User: A glutamate on a helix of my target, a UspA domain-containing protein from Alphaproteobacteria, meets all three CDR loops of my nanobody.

Target: MTSTVPGAGSGSDAVRRVYLVIVDETPESARALRFAARRALRTGADVHLLVLVPKGDFVTFGSVQATIEAEARDRAEMLASLAAGSLASESGLVPTISVKSGDGPTVVRHYLRDHPEVSALVIGAAGGPSPGPLASHFAAQAGTLPCVLMIVPGGADDARIDAVS

Starting nanobody: QVQLVESGGGLVQPGGSLRLSCAASGFTVSSKIMSWVRQAPGEGFEWVSSIFRSGNTVDGDSAKGRFTTSRDDAKNTLYLQMSNLQPEDTGVYYCATWSLSGGIFRLASWGQGTQVTVSS

Computed backbone of the complex, before any changes:
Amino acid sequence: MTSTVPGAGSGSDAVRRVYLVIVDETPESARALRFAARRALRTGADVHLLVLVPKGDFVTFGSVQATIEAEARDRAEMLASLAAGSLASESGLVPTISVKSGDGPTVVRHYLRDHPEVSALVIGAAGGPSPGPLASHFAAQAGTLPCVLMIVPGGADDARIDAVS
Amino acid sequence: QVQLVESGGGLVQPGGSLRLSCAASGFTVSSKIMSWVRQAPGEGFEWVSSIFRSGNTVDGDSAKGRFTTSRDDAKNTLYLQMSNLQPEDTGVYYCATWSLSGGIFRLASWGQGTQVTVSS
């Protein structure tokens, strides 16, 4: 669907490289977003945001299930709008935002298959002894990815991110 | 059809205040996440604030402490109260709705914008 915002949307046919940022509720995903926004601005690339909605582990029935799903949807939309706002402020671009639920690695692999324009997958790493399930999974699979993998430290503050992006 | 009409812009001196309005039709303002977005000449868009279905708001860095977003459900209208305006706040201010369709989340409907100019 085309945008009606003045000055939004390029009419250029030039192939643009894409940084794919995985967005979730973790603080390290915000570090990854800032990094990717700054890289995209400097390289003239676009940013795609993939918002992962976790599936609950609850056994749910009837109206309880509907309430849980509505709350998850509201949180996902809030997360997506905050990420889009940050990206627009950092880069001036209106991002492509996909909101998907399911197994994280599977969702990401499907996205990469469907979007060959993605040149880099950008994931935040938790600061503890484990970098988190997505970072761990894709680091182990990096040799077979169709794009570059960038893992951004969740412990880096804005000054550090800005120095290396 | 969804329509958004911004108003309330104008010329104001530094330190001044303005209240922008966004009159909505074709949907209920409380049924969608909505945002204020601005664009200075020759620049990209900057997110100003969002208001969620609950009525809770989140402000962008440039708006914190100076701008307040609110909603009047009875008038189906979104507001942006701006105070302590500075020349860097000059730009066209838009209200827009968010929608999620087919797994894609985007600012789907925009107004035509209202000009805010801050100069002495």

How do they fit together?

Expert: That glutamate is E77. The binder covers its helix and pairs CDR3 with the neighbouring target strand, around I97 and V99. All structures and binding outcomes here are computed, not measured. Numbering is sequential along each chain, not by an antibody scheme. Each trial is compared with the parent sequence, the best design so far.

User: What is your best estimate: does I to M at position 33 strengthen, weaken or preserve binding?

Expert: It weakens it greatly, by this estimate. The binder's I33, in CDR1, rests against target E77, and with methionine no reliable binding arrangement emerges. A compact, branched side chain may fit here better than a long, flexible one.

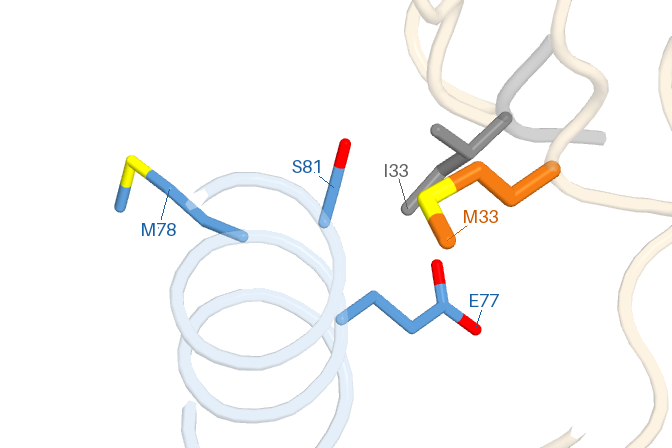
I to M at position 33 near target E77, M78 and S81, with the old side chain gray, the new one orange and target residues blue. Each close-up shows one of several predicted models, with close polar atoms joined by dashes; the discussion ignores those that don't recur across predictions.

User: Does R to E at position 53 represent an improvement in binding?

Expert: No, a large predicted regression. R53 in CDR2 forms salt bridges with target D74 and E77, while the variant cannot be placed with confidence. Glutamate probably turns attraction to those two acids into repulsion.

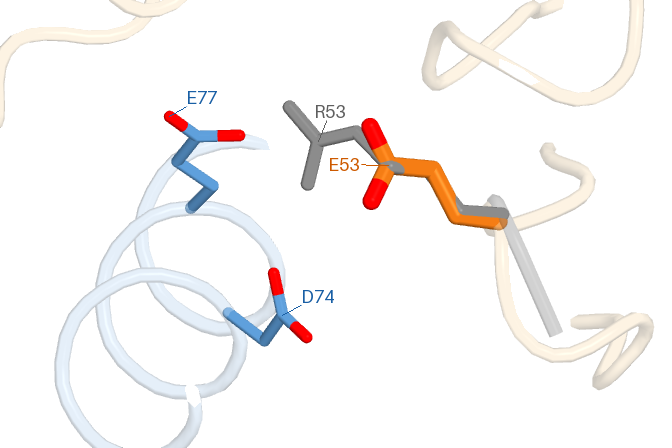
R to E at position 53, overlaid on the parent's pose beside target D74 and E77.

User: Is L to N at position 100 likely to make the binder stickier?

Expert: Yes, it is predicted to be stickier. L100 in CDR3 lies against target E77 and V99, whereas asparagine only grazes those two and R73. A polar side chain may suit these charged surroundings, though the lighter contacts alone don't explain the gain. N100 joins the parent sequence.

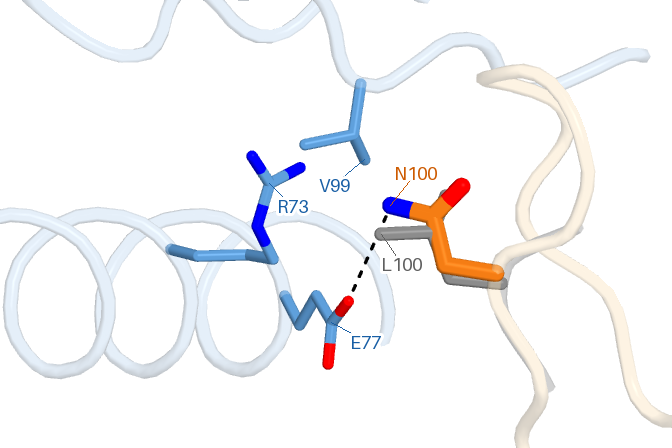
L to N at position 100, with target R73, E77 and V99.

User: F to S at position 105: good idea or bad idea for binding?

Expert: Bad idea; predicted binding drops sharply. F105 in CDR3 spans the target's helix and strand, touching E77, A80, S81, I97 and V99, and its backbone hydrogen-bonds to that of I97. Serine gives no dependable complex, presumably because it cannot fill the space left by the ring.

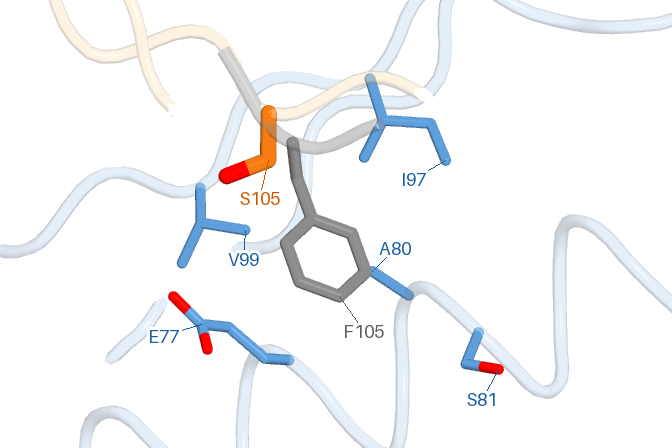
F to S at position 105, among target E77, A80, S81, I97 and V99.

User: Is N to I at position 100 a gain-of-affinity substitution?

Expert: No, it greatly reduces predicted affinity. The binder's N100 only brushes target R73, E77 and V99, yet with isoleucine the docking becomes uncertain. Such faint contacts explain little; perhaps branching next to the backbone disturbs the loop in this parent sequence.

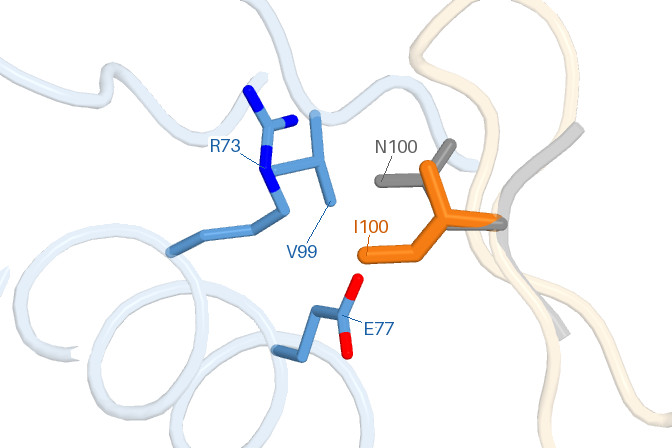
N to I at position 100, overlaid on the parent's pose near target R73, E77 and V99.

User: Would you estimate that R to I at position 53 strengthens, weakens or preserves binding?

Expert: It weakens it severely, by this estimate. Isoleucine cannot form the salt bridges to target D74 and E77, and no convincing complex results. Since a neutral replacement fails as well as an acidic one, the positive charge itself probably matters.

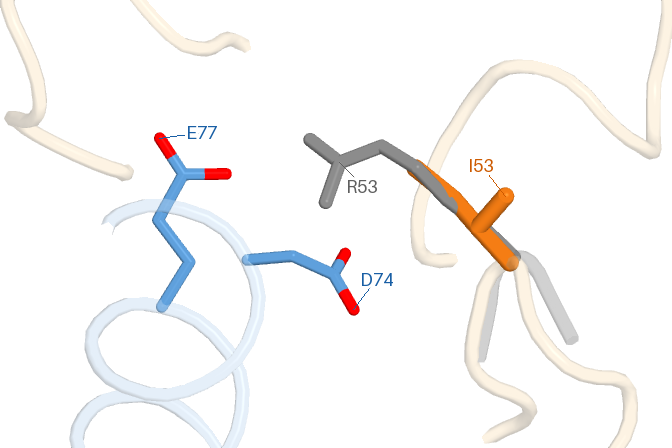
R to I at position 53, overlaid on the parent's pose next to target D74 and E77.

User: Is the variant with W to F at position 98 an improvement?

Expert: No, a major regression in modelled binding. W98 in CDR3 sits against target S81, A84 and I97, and the variant finds no well-defined position. Being aromatic seems insufficient: reaching both helix and strand may take the larger double ring.

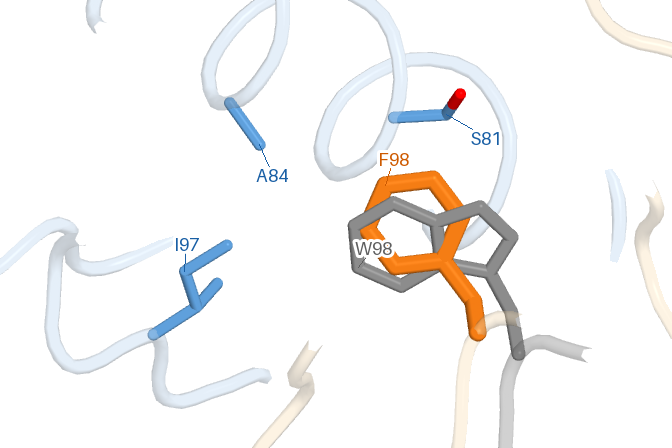
W to F at position 98, with target S81, A84 and I97.

User: Is N to D at position 100 likely to make the binder stickier?

Expert: No, it is expected to be far less sticky. The light contacts with target R73, E77 and V99 give way to an uncertain placement. Aspartate is nearly the same shape as asparagine, so a negative charge near E77 is the likely problem.

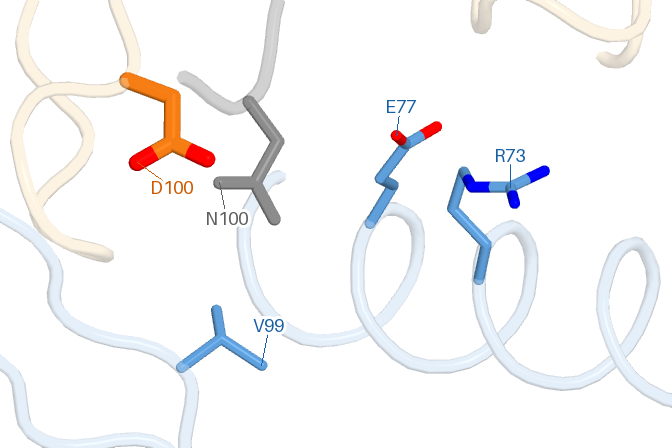
N to D at position 100, beside target R73, E77 and V99.

User: V to A at position 58: good idea or bad idea?

Expert: Good idea, predicted affinity rises. V58 in CDR2 presses on target L82, which alanine hardly reaches. The binder shifts, and its framework E46 loses contact with target S89. Lost contacts don't explain a gain, but the smaller side chain may let the whole binder settle better. A58 is carried forward.

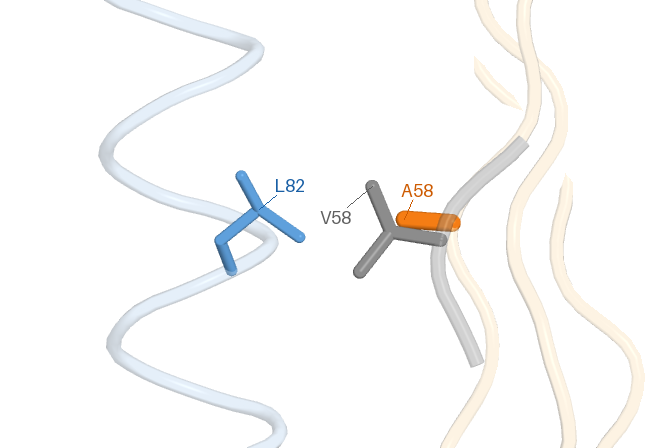
V to A at position 58, next to target L82.

User: Do F to Y at position 52 and G to D at position 103 together give a gain of affinity?

Expert: No, they reduce predicted affinity. In the current parent sequence, F52 in CDR2 touches target M78 and L82; tyrosine keeps only M78. G103 in CDR3 skims target I97 and S98, while aspartate gains a backbone hydrogen bond to S98 and a salt bridge with target K100. The binder's F105 also loses target S81. The lost packing may outweigh the new polar contacts, but neither change can be blamed alone.

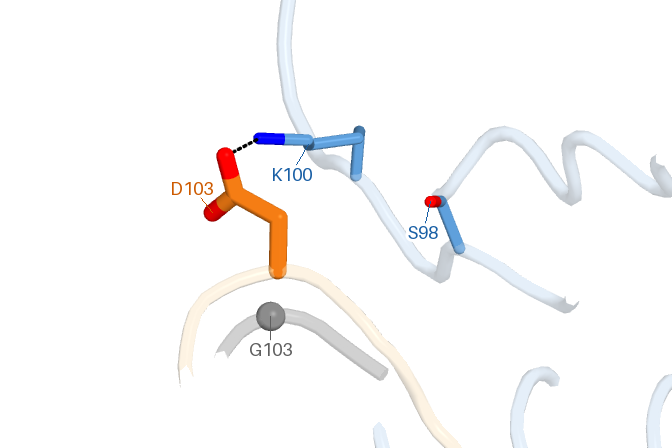
G to D at position 103, with target S98 and K100.

User: By your best estimate, does F to D at position 105 strengthen, weaken or preserve binding?

Expert: It weakens it drastically, by this estimate. Without the ring against target E77, A80, S81, I97 and V99, there is again no trustworthy complex. As with serine, lost packing is the probable cause, and aspartate also brings a like charge toward E77.

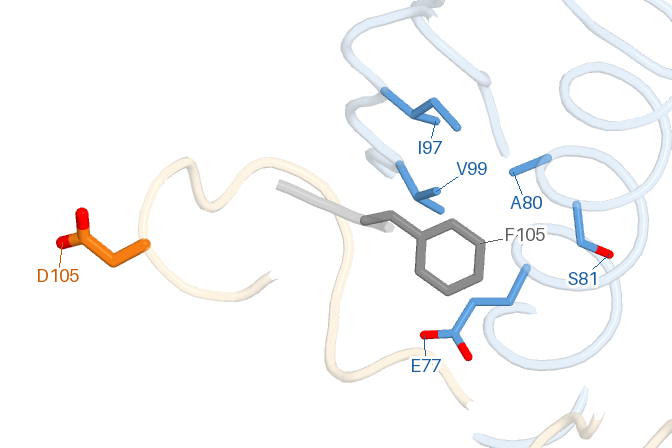
F to D at position 105, overlaid on the parent's pose among target E77, A80, S81, I97 and V99.

User: Does G to Y at position 103 represent an improvement?

Expert: No, a large computed regression. Where glycine scarcely meets target I97 and S98, tyrosine lies against target S98 and K100 and makes a backbone hydrogen bond with V99. The binder moves, and its E46 regains target S89. These added contacts don't account for the loss; the bulk may push the binder into a poorer overall fit.

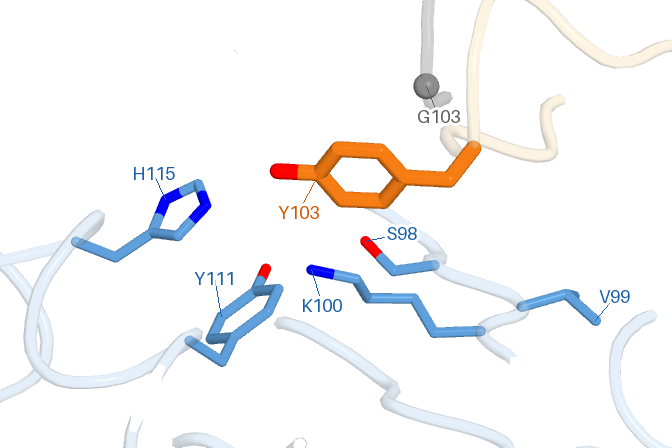
G to Y at position 103, near target S98, V99, K100, Y111 and H115.

User: Is F to S at position 52 likely to make the binder stickier?

Expert: Yes, stickier in the prediction. Phenylalanine touches target M78 and L82; serine keeps M78 and adds a hydrogen bond to D74. The binder shifts, so its S50 meets M78 and hydrogen-bonds to target S81, while its R53 gains a backbone hydrogen bond to D74. Removing the ring apparently lets CDR2 approach the helix. S52 enters the parent sequence.

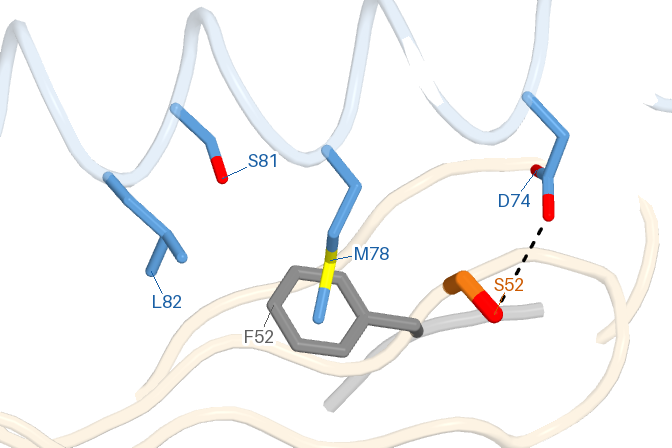
F to S at position 52, with target D74, M78, S81 and L82.

User: I to E at position 51: good or bad for binding?

Expert: Neither, really. Predicted binding holds about steady. Either residue at this CDR2 position makes only glancing contact with target M78, which may be why the new charge matters little. The parent sequence keeps I51.

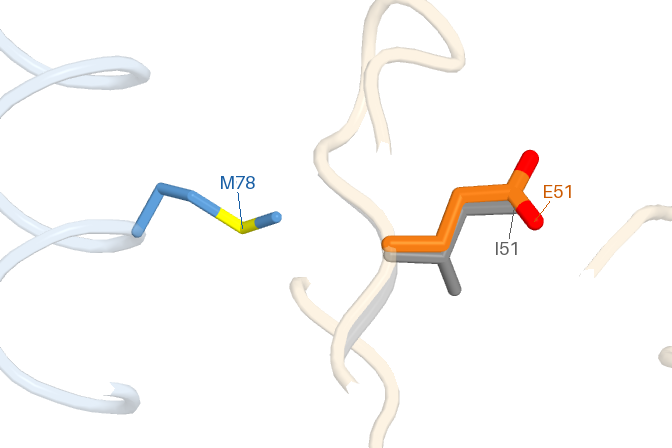
I to E at position 51, near target M78.

User: Is N to I at position 100, together with S to I at position 101, a gain-of-affinity change?

Expert: Yes, predicted affinity improves, and both are kept. The binder's N100, which by now hydrogen-bonds to target E77, becomes an isoleucine that just brushes R73 and E77. Position 101 has no lasting target contact before or after. Elsewhere in CDR3, I104 gains target T96 and W98 loses target I97, suggesting that the loop adjusts. I100 alone fares badly in the earlier parent sequence, so the difference could come from I101, from S52 and A58, or from their combination.

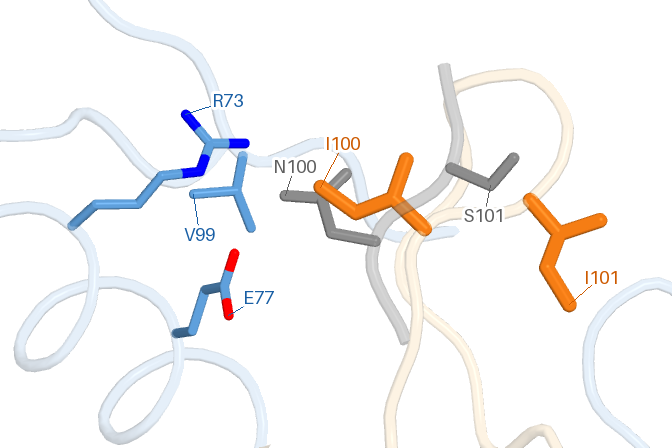
N to I at position 100 and S to I at position 101, with target R73, E77 and V99.

User: What is your estimate for L to A at position 107: is binding strengthened, weakened or preserved?

Expert: Greatly weakened, by this estimate. L107 in CDR3 has no consistent contact with the target, yet the alanine variant cannot be docked reliably. The interface offers no explanation; leucine may support the loop's shape from within the binder.

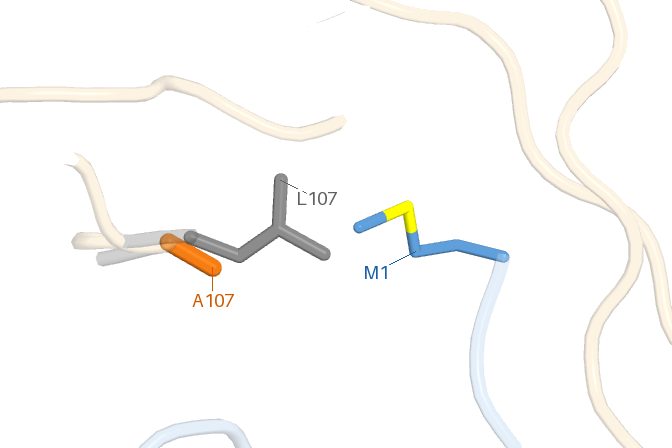
L to A at position 107, overlaid on the parent's pose, with target M1.

User: Which design comes out best overall?

Expert: The one with F to S at position 52, V to A at position 58, L to I at position 100 and S to I at position 101. It is predicted to bind far better than the start, with a confidently modelled interface.

Final nanobody: QVQLVESGGGLVQPGGSLRLSCAASGFTVSSKIMSWVRQAPGEGFEWVSSISRSGNTADGDSAKGRFTTSRDDAKNTLYLQMSNLQPEDTGVYYCATWSIIGGIFRLASWGQGTQVTVSS

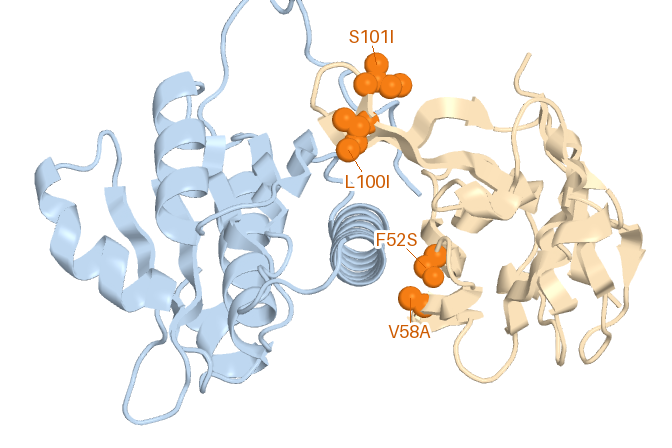
The whole final complex, with the target pale blue, the binder pale orange and side chains that differ from the start as orange spheres.

User: So what does this target want from a binder?

Expert: The predictions favor large aromatics in CDR3, with F105 spanning helix and strand and W98 against target S81 and A84. They also favor a positive R53 facing target D74 and E77, and a branched I33 against E77 and M78. Framework W47 covers target L82 and G85, though no trial tests it.

Along the helix, small side chains are preferred at binder positions 52 and 58, and the binder's S50, S52 and S54 supply hydrogen bonds to target S81 or D74. Binder position 100 depends on context, so it is best judged together with its neighbours.

The predictions argue against shrinking W98 or F105, placing acids near target E77, or putting a bulky ring at position 103. They also favor keeping L107, even though it makes no steady contact with the target.